Biochemist: The target is a PqqD family protein from unclassified Bacteroidota: MDKKYVRKKELLSSRMDNEIVMMHPESGKYFALNPVASRIWDLLETPHNLNELIEKLLKEFDVSEETCCKEVSAFLKEMSEKKLVVISEQG

The starting antibody Fv, numbered sequentially along each chain, is: VH: QVQLQQSGAELVKPGASVKLSCTPSGFTITTSYMQWVKQRPEQGLEWIGRIFPGNGSTKYDPKFQGKATITADTSSNTAYLQLSSLTSEDTAVYYCASLYYFTILAEILEYWGQGTTVTVSS VL: DIEMTQSPSSLGVSVGEKVTMSCKSSQNIPNFFGVVYPLAWYQQKPGQSPKLLIYWLFFHESGVPDRFTGTGSGTDFTLTISSVKAEDLAVYYCQQYSGGLYTFGAGTKLELK

Structural biologist: All structures and binding changes here are computed predictions, unconfirmed by measurement.

Biochemist: What is your best estimate for VH Y101→G: does it strengthen, weaken or preserve binding?

Structural biologist: Preserves it, by this estimate. This CDR-H3 tyrosine hydrogen-bonds to target E19 and rests against A32 and N34. Glycine keeps only the backbone hydrogen bond to N34, suggesting the side chain is dispensable. The parent sequence stays.

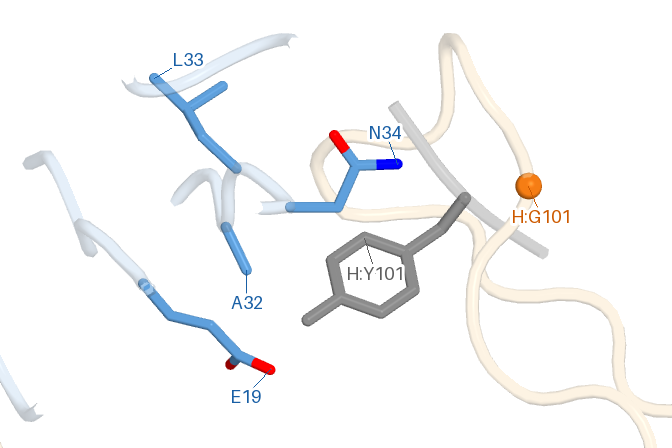
VH Y101→G near target E19, A32 and N34, with the old side chain gray, the new residue orange and the target blue. Dashes in these pictures mark polar contacts in a single prediction; the text counts only contacts that most of the models share.

Biochemist: Say we engineer in VH F52→Y, VH F102→I and VL F33→W. Gain, loss or no real change?

Structural biologist: No real change is predicted. The original phenylalanines meet largely nonpolar patches: VH F52 at target P35 and V36, VH F102 at A37, E71 and F75, and VL F33 at L12, M23 and Y30. The variant cannot be placed reliably, so its contacts are unknown. We keep the parent.

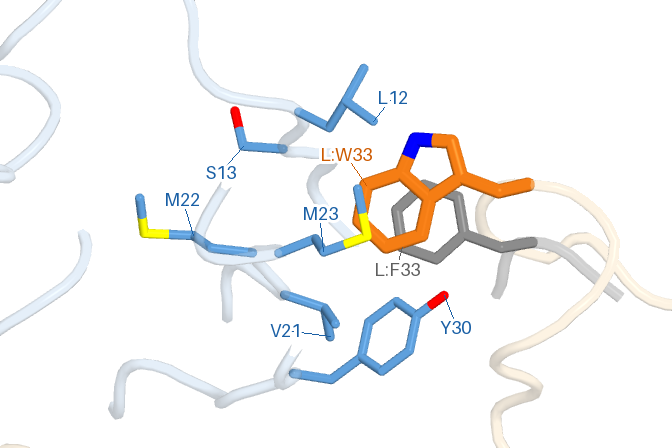
VL F33→W beside target L12, M23 and Y30.

Biochemist: Do VH R50→Y and VH I104→V reduce affinity?

Structural biologist: No, predicted affinity seems steady. Neither residue at VH 50, in CDR-H2, makes a lasting contact, and the smaller valine still reaches target F31 as isoleucine does. Neither mutation is kept.

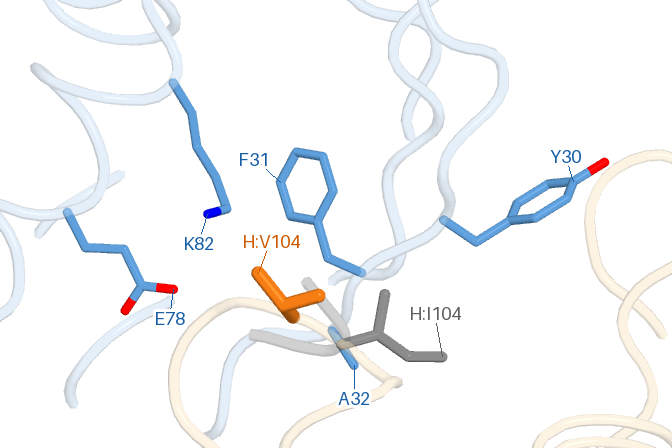
VH I104→V near target Y30, F31 and A32.

Biochemist: Categorise VH Y101→H, VH L105→I and VL F33→L together: affinity-enhancing, reducing or neutral?

Structural biologist: Affinity-neutral in the model, with a shifted pose. Histidine retains just the backbone bond to target N34. VH 105 keeps target F31 and trades K82 for L33 and M79, while the VL leucine only grazes target L12 and Y30. Gains and losses may cancel, and the parent stands.

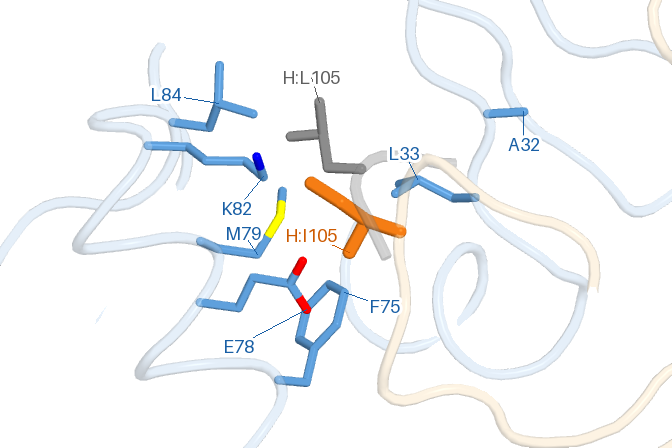
VH L105→I near target L33, M79 and K82, with the old binder laid onto the new pose.

Biochemist: Tell me whether a variant with VH I104→R, VL P30→K and VL F33→V gains or loses affinity.

Structural biologist: Neither; computed affinity is about unchanged, though the pose moves. Arginine leaves target F31 and only brushes A32, L33, N34 and A37. In CDR-L1, lysine hydrogen-bonds to the target R15 backbone and leans on M16, which proline hardly reaches. Valine holds target L12 and Y30 but loses M23. Nothing carries forward.

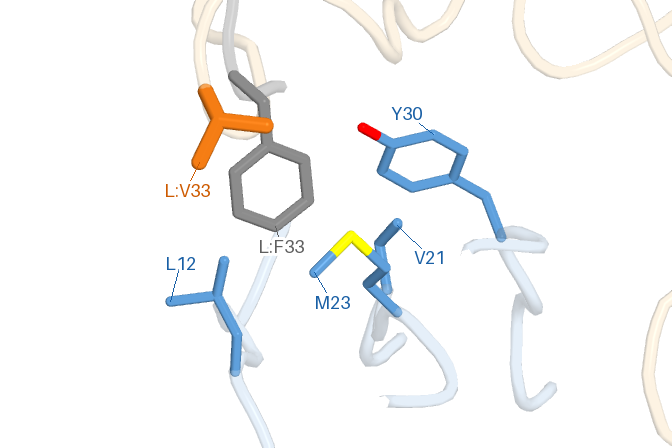
VL F33→V among target L12, V21, M23 and Y30.

Biochemist: And your estimate for VH T31→F?

Structural biologist: It strengthens binding greatly, by this estimate. The CDR-H1 threonine just skims target N34 and E71. Phenylalanine nestles against V36, F61, V63 and E71, and its backbone hydrogen-bonds to N34. Burying a ring in that mostly hydrophobic patch probably explains the gain, even though VH E107 now sits near the like-charged target E78. This becomes the parent sequence.

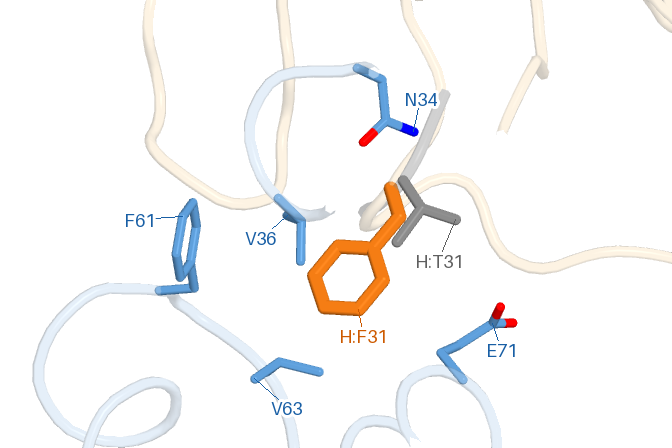
VH T31→F among target N34, V36, F61, V63 and E71.

Biochemist: Say we add VH G54→L and VH L105→Y. Gain, loss or no real change?

Structural biologist: A predicted loss. Leucine reaches target V36, F61 and V63, but the glycine's backbone hydrogen bond to D62 disappears. Tyrosine keeps target F31 and swaps Y30 for K29, where it hydrogen-bonds. The lost backbone bond may matter, or leucine may crowd the patch VH F31 occupies, but this step cannot separate the mutations. Both are dropped.

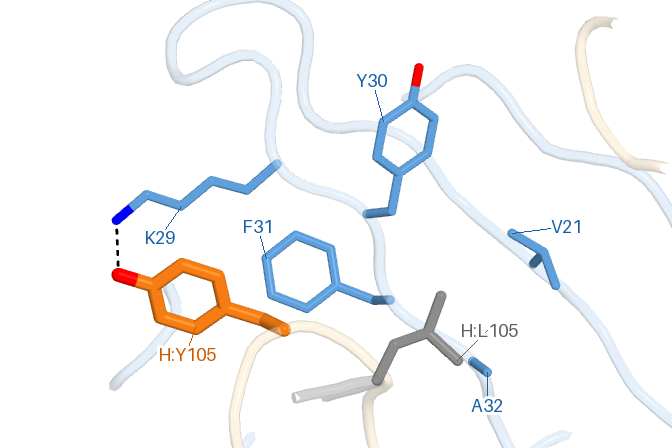
VH L105→Y beside target K29, Y30 and F31.

Biochemist: Do VH F31→R and VH L105→F reduce affinity?

Structural biologist: Yes, predicted affinity falls sharply, and no trustworthy pose emerges. Arginine replaces the ring lying against target V36, F61 and V63 with a charge, a plausible cause, although the bulkier residue at VH 105, formerly against target Y30 and F31, could contribute. The parent stays.

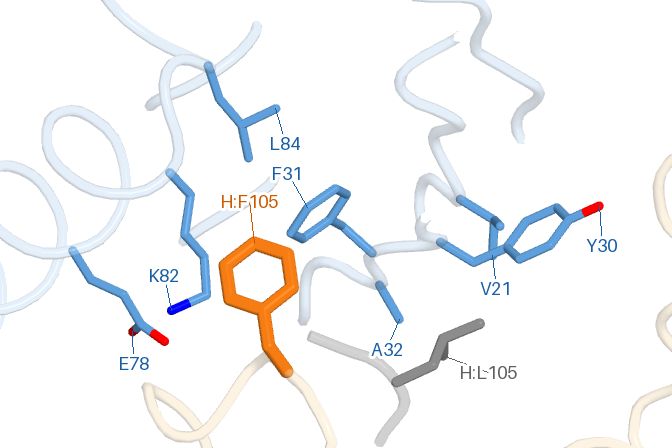
VH L105→F near target Y30 and F31, with the variant laid onto the earlier design's pose.

Biochemist: How would you categorise VH F31→D with VL G99→S?

Structural biologist: Strongly affinity-reducing, as modelled, again without a dependable pose. The CDR-L3 glycine has only glancing contact with target M16 and D17. Aspartate would put a negative charge by the hydrophobic patch and target E71. Neither step isolates VH 31, but both fit a preference for a nonpolar ring there. We retain the parent.

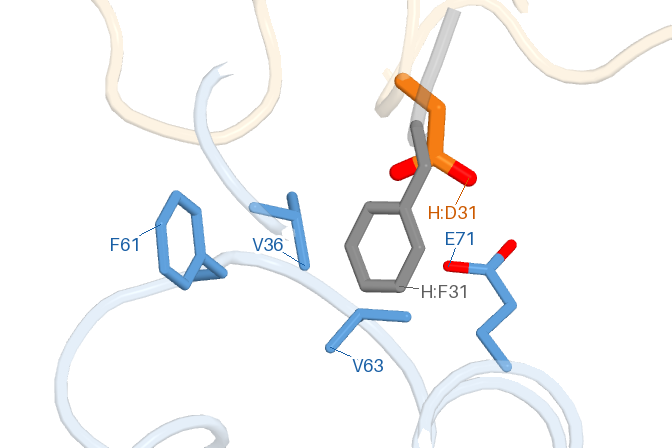
VH F31→D near target V36, F61, V63 and E71.

Biochemist: Does the VH F102→L variant gain or lose affinity?

Structural biologist: Neither; expected affinity is about the same. Leucine keeps the phenylalanine's contact with target F75 and adds A37. Elsewhere, VH T103 gains target L33 while VH F52 loses V36. Either hydrophobic side chain seems adequate in this setting, and the parent is unchanged.

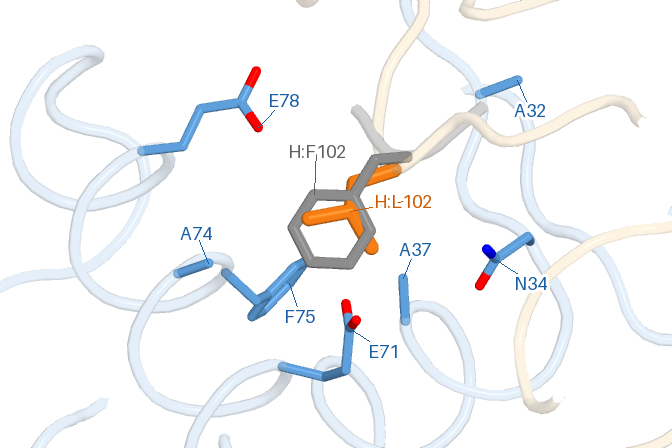
VH F102→L beside target A37 and F75.

Biochemist: Would you estimate that VH T103→M with VL F33→L strengthens, weakens or preserves binding?

Structural biologist: Strengthens, by this estimate. Threonine offers a backbone hydrogen bond to target A32; methionine instead stretches across target F31, L33, E78 and M79, a surface suited to a long, flexible, nonpolar chain. The VL leucine keeps target L12 and Y30 but gives up S13, V21, M22 and M23. VH E107 also no longer sits close to target E78. Methionine is my guess for the driver, but it is not tested alone. Both mutations enter the parent sequence.

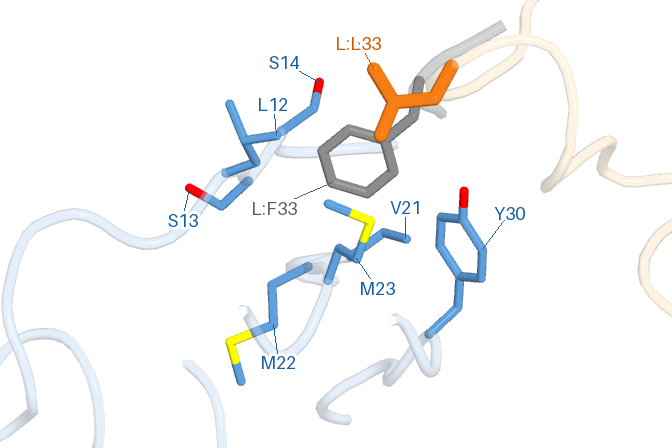
VL F33→L among target L12, V21, M23 and Y30.

Biochemist: Say we engineer VH F102→L into this parent. Gain, loss or no real change?

Structural biologist: Loss, the model predicts. Here phenylalanine touches target V36, A37, E71 and F75 and shares a backbone hydrogen bond with N34. Leucine holds only F75. The ring does more in this background, which may be why the same swap now has a cost. The parent stays.

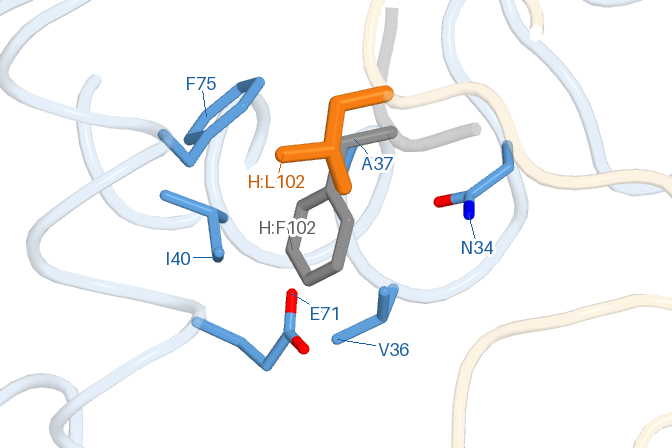
VH F102→L near target N34, V36, A37, E71 and F75.

Biochemist: Do VH T30→S, VH F102→L and VH L105→P together reduce affinity?

Structural biologist: No, predicted affinity increases. Serine keeps the threonine's contact with target V63 and adds a hydrogen bond to the D62 backbone. Leucine now preserves all the phenylalanine's contacts, including the N34 bond. Proline keeps target F31 but loses K82. Nearby, VH T28 gains target T67 and VH F31 gains C68. Proline might hold CDR-H3 in a shape that suits leucine, though no single mutation can be credited. All three carry forward.

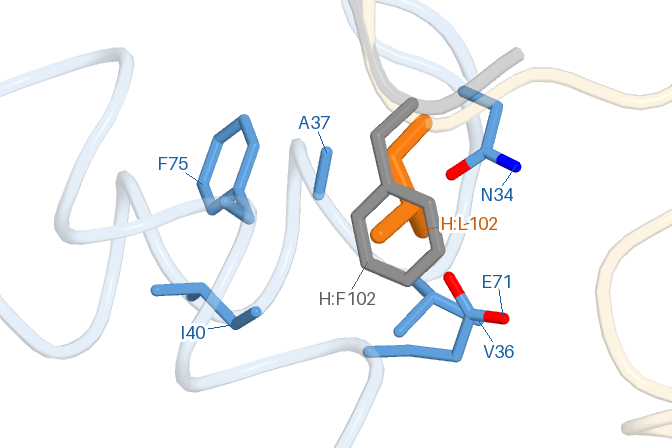
VH F102→L among target N34, V36, A37, E71 and F75.

Biochemist: Categorise VH Y33→P, VH Y101→N and VH M103→I.

Structural biologist: Strongly affinity-reducing, by prediction, and the pose shifts. Proline forfeits the tyrosine's hydrogen bond to target E19 and contact with P35. Asparagine loses the backbone bond to N34. Methionine spans target F31, L33, F75, E78, M79 and K82, whereas the shorter, branched isoleucine reaches only E78. Several anchors go at once, so the blame cannot be divided. None is kept.

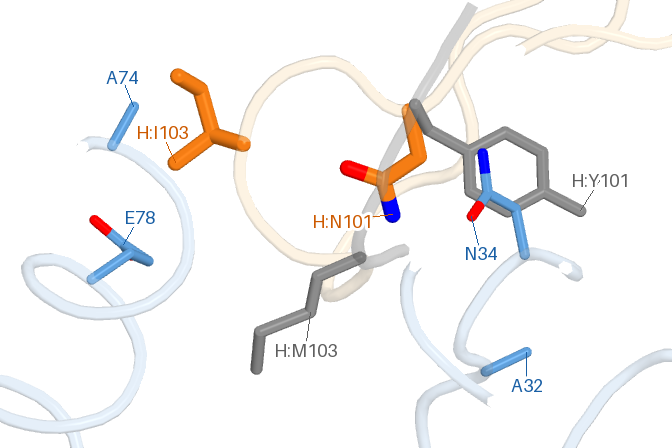
VH M103→I and VH Y101→N near target A32, N34 and E78, with the old binder laid onto the new pose.

Biochemist: Tell me whether VH Y33→L, VH F52→Y and VL L33→H gain or lose affinity.

Structural biologist: They lose affinity, as computed. Leucine at VH 33 abandons target E19 and P35. Tyrosine at VH 52 keeps P35 but loses V36 and F61. Histidine keeps target L12 and Y30, hydrogen-bonding to the latter, but loses S13, S14, V21 and M22. A new salt bridge from VH K59 to target D17 apparently cannot offset the thinner packing. The parent remains.

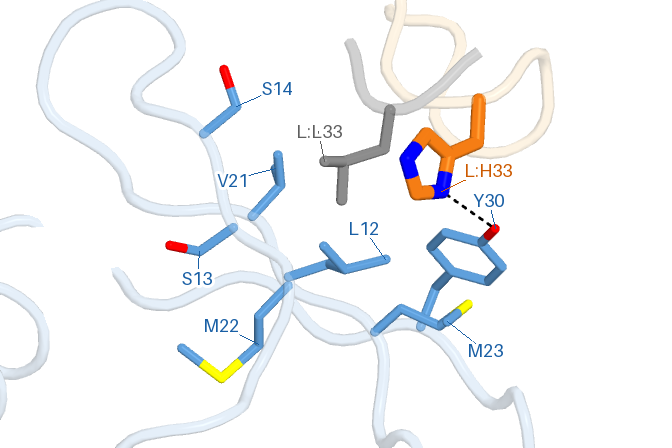
VL L33→H among target L12, V21, M22 and Y30.

Biochemist: Which design is best overall?

Structural biologist: The one carrying VH T30→S, T31→F, F102→L, T103→M and L105→P, plus VL F33→L. It is predicted to bind far better than the start, with a confidently modelled interface: VH: QVQLQQSGAELVKPGASVKLSCTPSGFTISFSYMQWVKQRPEQGLEWIGRIFPGNGSTKYDPKFQGKATITADTSSNTAYLQLSSLTSEDTAVYYCASLYYLMIPAEILEYWGQGTTVTVSS VL: DIEMTQSPSSLGVSVGEKVTMSCKSSQNIPNFLGVVYPLAWYQQKPGQSPKLLIYWLFFHESGVPDRFTGTGSGTDFTLTISSVKAEDLAVYYCQQYSGGLYTFGAGTKLELK

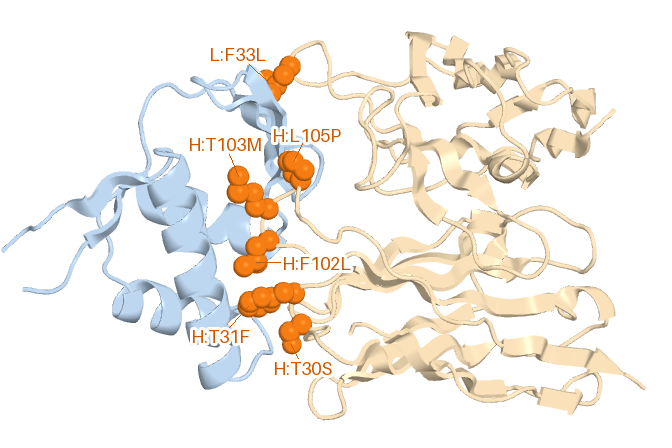
The whole final complex, with the target pale blue, the binder pale orange and side chains that differ from the start as orange spheres.

Biochemist: So what does this target want from a binder?

Structural biologist: The predictions favor hydrophobic coverage anchored by backbone hydrogen bonds. The clearest preference is phenylalanine at VH 31, by target V36 and V63. They also favor a long nonpolar chain at VH 103, over target F31, L33 and M79, and a hydrophobic residue at VH 102, against target F75, where leucine's success depends on its surroundings. Nonpolar CDR-L1 residues cover target L12, V21 and Y30, with some latitude at VL 33.

The best design bonds to the target at A32, N34 and D62 through the backbones of VH 104, 31, 101, 102 and 54, and the VH 101 side chain looks expendable. On evidence from combined mutations, the predictions favor keeping VH Y33 for target E19 and VH F52 for the nonpolar patch, and avoiding charge at VH 31, bulk at VH 54 and a shorter, branched residue at VH 103.